Biochemist: What is the target?

Structural biologist: A lytic transglycosylase domain-containing protein from Chromobacteriaceae. The site spans two helical stretches and a short loop.

Biochemist: The target sequence, possibly a single domain, is: PSRRFSVPYLLLMALKVKESGVQFSNPYITGHNRNGSNDISYWQINDNWLPKLARYNIDRARLYDPCVNVQVAAWLLSSEVRRTGSWVAGIGAYHSPTPSKAQPYAAHVLKIWAELRRNHPGWE

The starting design, a 79-residue minibinder, is: SLKAFIEFLLSIDDDDLDENDSSSFSMLTRYAKSLAKSYKSLKKAGSSEDNDEKAENILTILAFAHEEYLYMLRQMLSQ

The two are predicted to dock like this:
């Protein structure tokens, strides 16, 4: 199948490390937000997306599948990058529209991405 | 250099930036200039733990924005 989202693999791994750490031992990791929503699996996809994901036959149970979870993360990030015009702006916007939240997040993800690229030359 | 990039961004006249230009190059330029202005304001406000942390985060983003900016320029020149 063709890839619909042109997101570097190592950038997705950087997002995963930022969101849930380096371990792939528990795909059921779930974050609980004050507003009652939940962040699902390794890429911490907010369950507020489930109504829109239903069109693609993705329910809560499927969103816990790491292969589905990463594809949704790639879709969301690529949408923000397209909307904002750059990877640096898109990474921040993926997390928050608020600069005081987006900037520390983006700085950290960018550092992780650079480290992964140094440690895995030739990937992506 | 990053210092030179920040000085360049600050030198751009705000009137020369079209908010309605939806090209990636224009959007990155506006985003990076906004960050450069924030950095300058934080340095002017003086040192504090909070201001230094914010400034360092902005510099990190600007370093990567500089790389992305150069990549876009190379793509445009290769057309």
């Amino acid at each position: 199948p063709s890839r619909r989202f042109s997101v570097p693999y190592l950038l997705l791994m950087a997002l995963k490390v930022k969101e849930s750490g380096v371990q792939f031992s528990n795909p059921y990791i779930t974050g609980h937000n004050r507003n009652g929503s939940n962040d699902i699996s390794y890429w911490q996809i907010n369950d507020n997306w489930l109504p829109k994901l239903a069109r693609y036959n993705i329910d809560r149970a499927r969103l816990y599948d790491p292969c589905v979870n990463v594809q949704v993360a790639a879709w969301l990030l690529s949408s923000e990058v397209r909307r904002t015009g750059s990877w640096v702006a898109g990474i921040g916007a993926y997390h928050s529209p608020t600069p005081s939240k987006a900037q520390p997040y983006a700085a950290h993800v960018l550092k992780i991405w650079a480290e992964l690229r140094r440690n895995h030359p030739g990937w992506e | 250099s990053l210092k030179a990039f920040i000085e360049f961004l600050l030198s751009i006249d705000d009137d020369d930036l079209d908010e309605n230009d939806s090209s990636s190059f224009s959007m990155l330029t506006r985003y990076a200039k906004s960050l450069a202005k924030s950095y300058k304001s934080l340095k002017k406000a003086g040192s504090s733990e909070d201001n230094d942390e914010k400034a360092e985060n902005i510099l990190t983003i600007l370093a990567f924005a500089h790389e992305e900016y150069l990549y876009m320029l190379r793509q445009m020149l290769s057309q």

How do they meet?

Structural biologist: Every structure and binding change here is a computational prediction, not an observation. The binder's second helix lies against target Thr84, the Gly85–Ser86 loop, Val88 and Ala89. Its third helix runs along the target from Gln103 to Ala114 and also reaches Ser86, Trp87 and Val88.

Biochemist: Would the binder be predicted to bind better or worse after Ser24Asn + Tyr71Glu?

Structural biologist: Better, by prediction, so this becomes the current lead. Asn24 rests on target Gly85 as serine did, and binder Ala65 gains contact with target Val88. Position 71 has no lasting contact either way. Glutamate might suit a site bearing several arginines and a lysine, but neither swap can be credited alone.

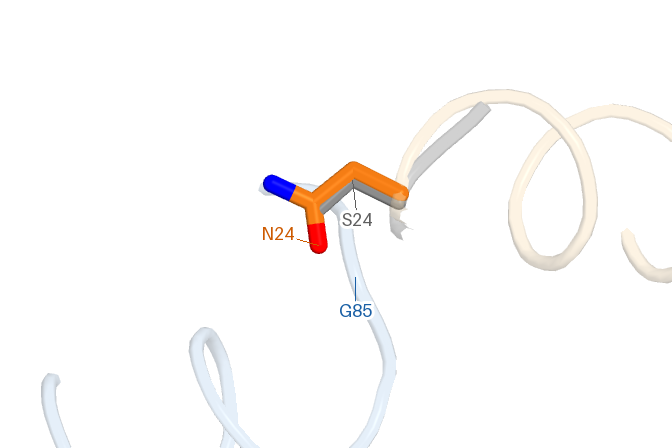
Ser24Asn beside target Gly85, with the old side chain gray, the new one orange and target residues blue. These views use one predicted model apiece and draw its polar contacts as dashes; the text follows the consensus of the predictions, so the two can differ.

Biochemist: Is it correct to say that His66Arg + Leu70Lys outperforms the current lead?

Structural biologist: No, predicted performance is on par, so the lead stays. Neither third-helix position engages the target before or after, which may explain why two basic side chains are tolerated.

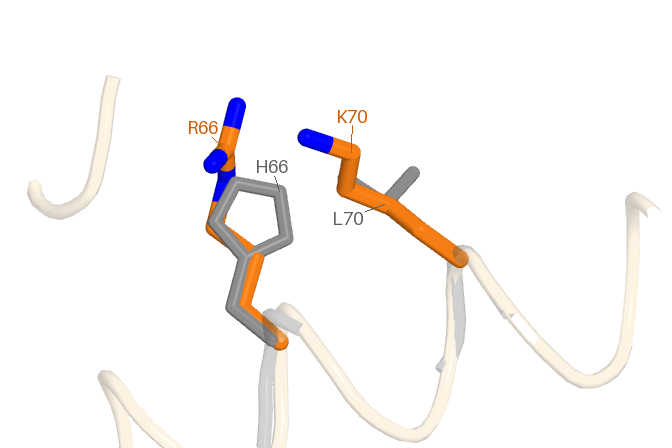
His66Arg + Leu70Lys, with no target residue near enough to draw.

Biochemist: Should I expect Leu35Lys + Phe64Leu to leave binding intact, or change it?

Structural biologist: Expect a large change for the worse, with no reliable bound arrangement. In the lead, Leu35 grazes target Gln103, while Phe64 lies against target Leu110 and Ala114. Leucine may cover that hydrophobic patch less well than a ring, though the new charge at 35 could also contribute.

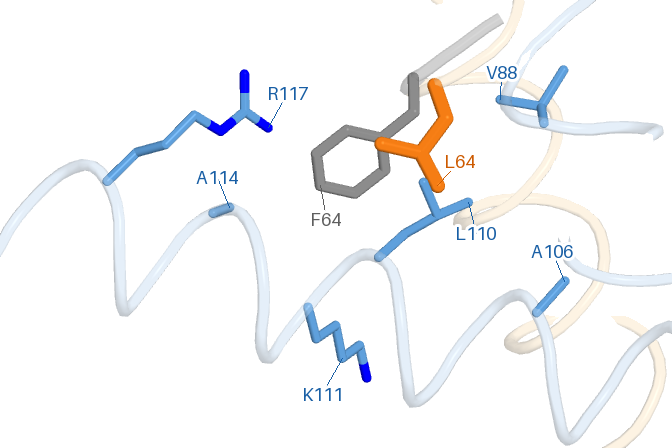
Phe64Leu laid onto the earlier design's pose, near target Leu110 and Ala114.

Biochemist: Relative to the current lead, would Asn24Ser + Met27Tyr be expected to raise or lower binding?

Structural biologist: It is predicted to lower it sharply, and the mutant cannot be placed with confidence. Asn24 meets target Gly85, and Met27 lies over target Thr84 and Gly85. Flexible methionine can mold itself to a backbone-rich surface where a rigid ring may not fit, although the return to serine complicates that reading.

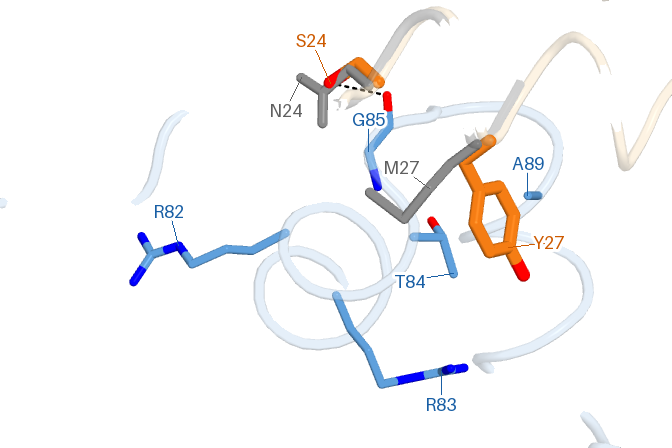
Met27Tyr + Asn24Ser near target Arg83, Thr84 and Gly85.

Biochemist: Is predicted binding better or worse with Ile58Gln + Glu68Leu?

Structural biologist: Far worse, the prediction says, with no dependable pose. Ile58 only brushes target Gln103, but Glu68 sits against target Ser86 and Trp87 and hydrogen-bonds to the backbone of Trp87 and Val88. Backbone amides at the start of a helix welcome a carboxylate, and leucine offers them no acceptor. I suspect that loss matters most.

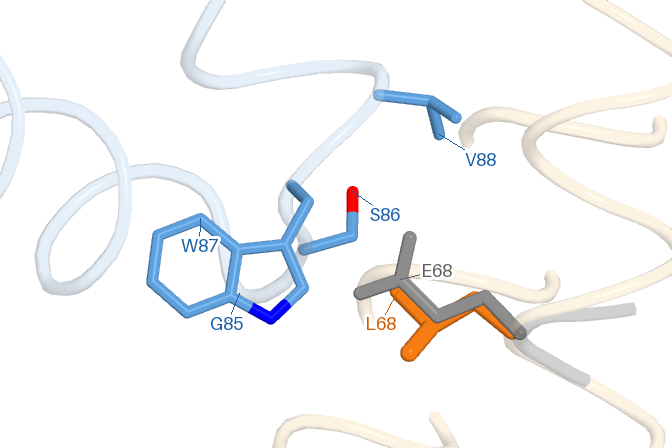
Glu68Leu laid onto the earlier design's pose, beside target Ser86, Trp87 and Val88.

Biochemist: Does Asn24Arg + Tyr31Phe outperform the current lead?

Structural biologist: No, it is predicted to underperform. Arg24 keeps the contact with target Gly85 and adds a hydrogen bond to its backbone. Phe31 covers target Val88 and Ala89 as tyrosine did, while binder Ala65 loses Val88. The extra hydrogen bond is apparently not enough, and the cost could lie in arginine's bulk and charge or in the missing hydroxyl.

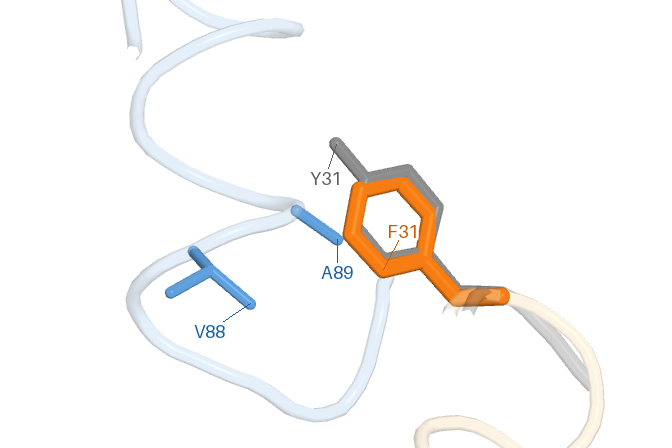
Tyr31Phe beside target Val88 and Ala89.

Biochemist: Should I expect Asn24Phe + Tyr31Arg to preserve binding or change it?

Structural biologist: Change it, much for the worse; the model finds no convincing complex. Arginine replaces the ring covering target Val88 and Ala89, putting charge at a nonpolar patch. Phenylalanine may also be too bulky where Asn24 meets target Gly85. Either could be responsible.

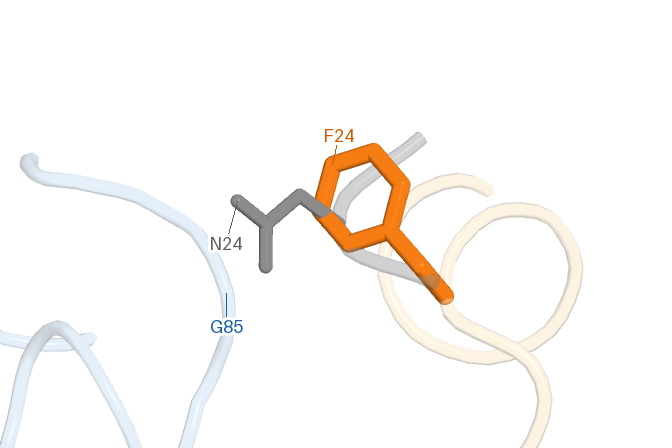
Asn24Phe laid onto the earlier design's pose, beside target Gly85.

Biochemist: Would Ser22Lys + Gln75Glu be expected to raise or lower binding?

Structural biologist: Raise it, the prediction suggests, and both swaps join the current lead. Position 22 is in a binder loop and 75 in the third helix, and neither holds a steady target contact before or after. Contacts don't explain this gain; longer-range electrostatics or binder stability might.

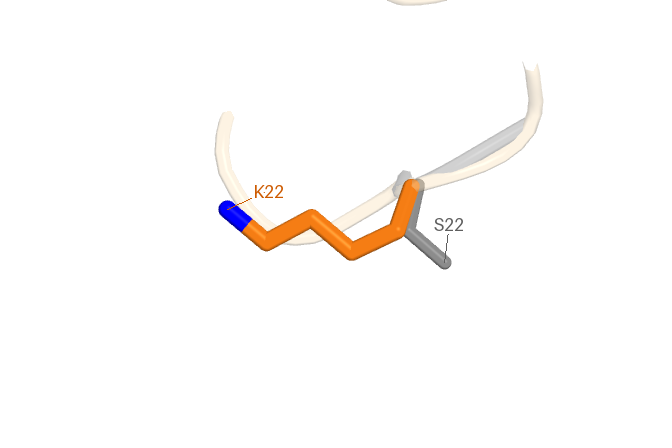
Ser22Lys, with no target residue within drawing range.

Biochemist: Would it be expected to bind better or worse after Asn57Leu + Glu68Tyr?

Structural biologist: Much worse, apparently, with no trustworthy predicted pose. Asn57 normally nestles against target Pro104 and Ala107, and leucine removes its polar amide. Tyrosine is bulky, uncharged and unlikely to reproduce Glu68's bonds to the target backbone at Trp87 and Val88. That echoes the Glu68Leu mutant, though again two things change.

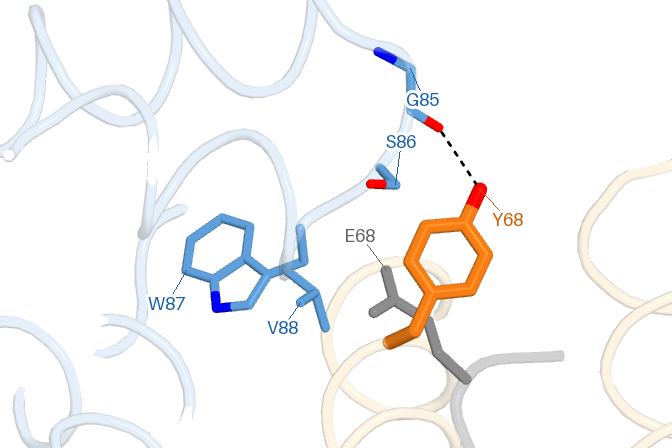
Glu68Tyr beside target Gly85, Ser86, Trp87 and Val88.

Biochemist: Is it correct that Leu35Val + Ala65Tyr outperforms the current lead?

Structural biologist: No, it is predicted to fall far short, and its placement is uncertain. Leu35 lightly touches target Gln103, and Ala65 just reaches target Val88. A light contact need not mean spare room: tyrosine may crowd a space that suits a methyl group. Valine also favors helices less than leucine does.

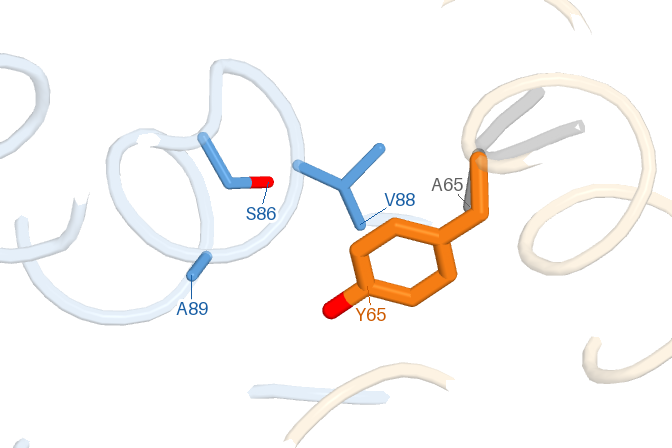
Ala65Tyr near target Ser86, Val88 and Ala89.

Biochemist: Should I expect Leu28Phe + Asn57Gly to leave binding intact?

Structural biologist: No, expect a steep drop, without a credible bound pose. Leu28 fits against target Ser86, where a ring could be too large. Glycine removes the side chain that meets target Pro104 and Ala107, and may loosen the binder's third helix too.

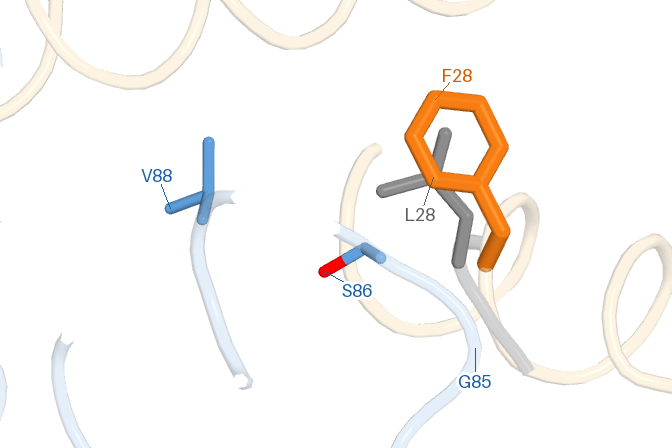
Leu28Phe near target Gly85, Ser86 and Val88.

Biochemist: Relative to the current lead, would Asn24Ser + Met72Ile be predicted to raise or lower binding?

Structural biologist: Lower it, by prediction. Ser24 trades asparagine's packing on target Gly85 for a hydrogen bond to its backbone, and Ile72 loses methionine's faint touch on that glycine. Meanwhile, binder Leu35 gains contact with target Gln103 as Ile58 loses it. Shorter side chains may leave the target loop less well covered.

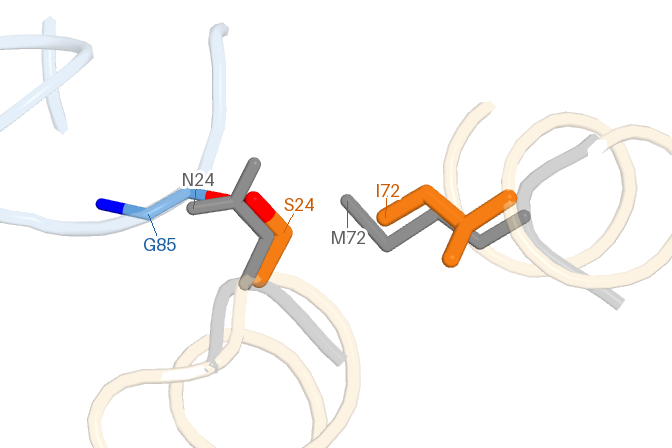
Asn24Ser + Met72Ile near target Gly85.

Biochemist: Would computed binding be better or worse after Ser34Lys + Leu77Ala?

Structural biologist: Better, according to the model, making this the current lead. Neither position has a persistent target contact, old or new, so the interface offers no direct explanation. Lysine favors a helix more than serine does, and alanine trims hydrophobic bulk near the binder's end, so the benefit may lie within the binder.

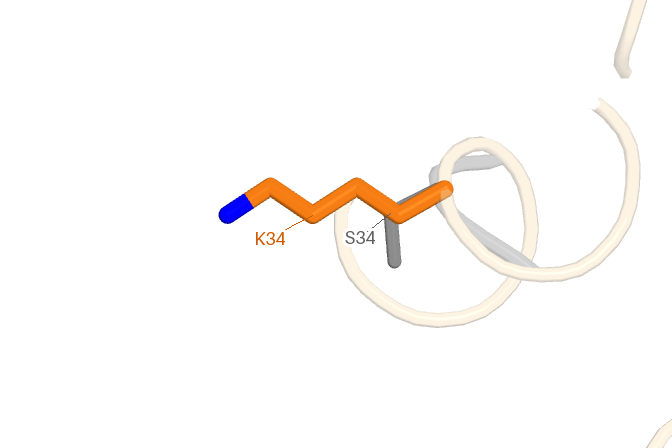
Ser34Lys, with no target residue close enough to show.

Biochemist: Does Asn57Ile + Ala65Phe outperform the current lead?

Structural biologist: No, it is predicted to do far worse, with no well-defined complex. Branched isoleucine replaces the amide against target Pro104 and Ala107, and a ring replaces the methyl beside target Val88. Crowding at 65 would fit the tyrosine mutant too, but the swap at 57 may contribute.

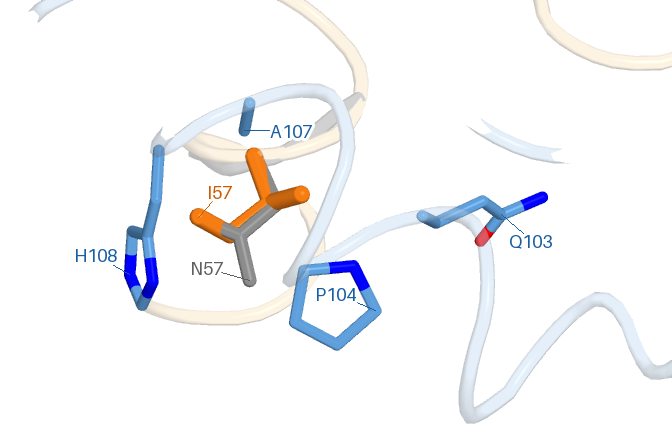
Asn57Ile laid onto the earlier design's pose, near target Gln103, Pro104, Ala107 and His108.

Biochemist: Should I expect Asn57Tyr + Ile61Leu to leave binding intact, or change it?

Structural biologist: Expect a change, and greatly for the worse. Yet Tyr57 still meets target Pro104 and Ala107, and Leu61 keeps isoleucine's contacts with target Gln103, Ala106 and Ala107 while adding Val88. Binder Ile58 loses Gln103, but that hardly explains so large a drop. Perhaps the new shapes fit poorly despite touching the same neighbors.

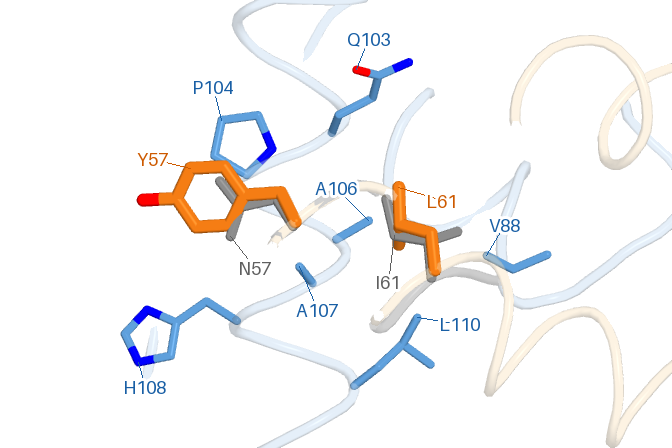
Ile61Leu + Asn57Tyr near target Val88, Gln103, Pro104, Ala106 and Ala107.

Biochemist: Would Asn24Ser + Glu75Lys be expected to raise or lower binding?

Structural biologist: It is predicted to lower it. Serine still rests on target Gly85, and position 75 stays out of steady contact, so contacts reveal little. A positive charge there may be unwelcome given the site's basic residues, consistent with the earlier gain involving Gln75Glu. Losing asparagine could matter as well.

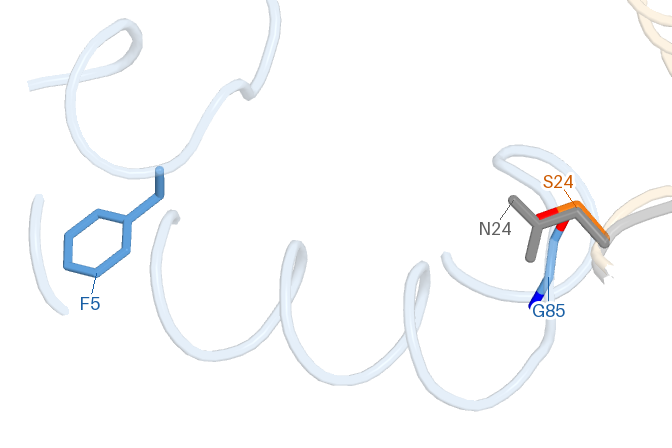
Asn24Ser near target Phe5 and Gly85.

Biochemist: Would the binder be expected to bind better or worse after Asn24Ser + Phe64Val?

Structural biologist: Far worse, by prediction. Ser24 remains against target Gly85. Val64 keeps target Leu110 and picks up Val88, but misses the Ala114 that phenylalanine reaches. Binder Met27 gains target Arg83, Ile61 gains Val88, and Ile58 loses Gln103. Ser24 costs less when paired with Met72Ile or Glu75Lys, so, together with the Phe64Leu mutant, this suggests the ring matters.

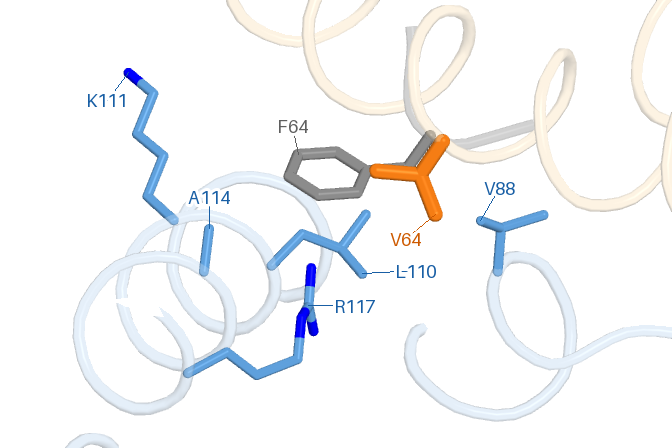
Phe64Val near target Val88, Leu110 and Ala114.

Biochemist: Which design is best overall?

Structural biologist: The one carrying Ser22Lys + Ser24Asn + Ser34Lys + Tyr71Glu + Gln75Glu + Leu77Ala. It is predicted to bind far better than the start, with a confidently modelled interface. Its sequence is: SLKAFIEFLLSIDDDDLDENDKSNFSMLTRYAKKLAKSYKSLKKAGSSEDNDEKAENILTILAFAHEEYLEMLREMASQ

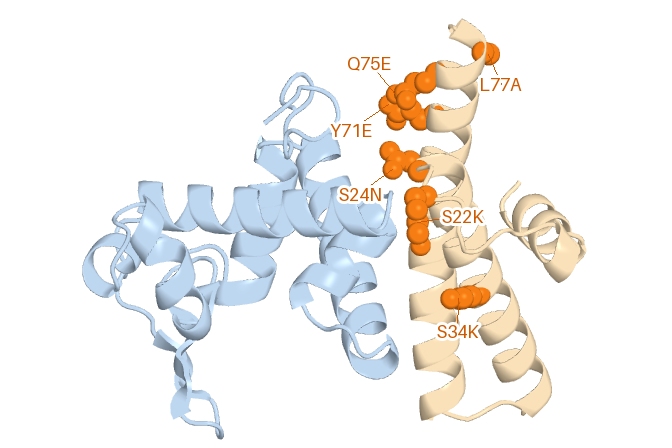
The whole final complex, with the target pale blue, the binder pale orange and side chains that differ from the start as orange spheres.

Biochemist: So what does this target want from a binder?

Structural biologist: The predictions favor keeping the original core, with the caution that all swaps come in pairs. On the third helix, that means Glu68's carboxylate for the target backbone at Trp87 and Val88, and Phe64's ring for target Leu110 and Ala114. Compact Asn57, with Ile58, Thr60 and Ile61, lines the target from Gln103 to Lys111, and position 65 is best kept small.

On the second helix, they favor Asn24's modest amide, flexible Met27 and aliphatic Leu28 over target Thr84 to Ser86, aromatic Tyr31 on target Val88 and Ala89, and Leu35 beside target Gln103.

They disfavor rings at binder positions 24, 27, 28, 57 and 65, smaller side chains at 64, positive charge at 31, and losing the acid at 68. The predicted gains come largely with swaps outside the contact surface, including glutamates at 71 and 75 and lysines at 22 and 34, so that is the more promising place to vary the binder.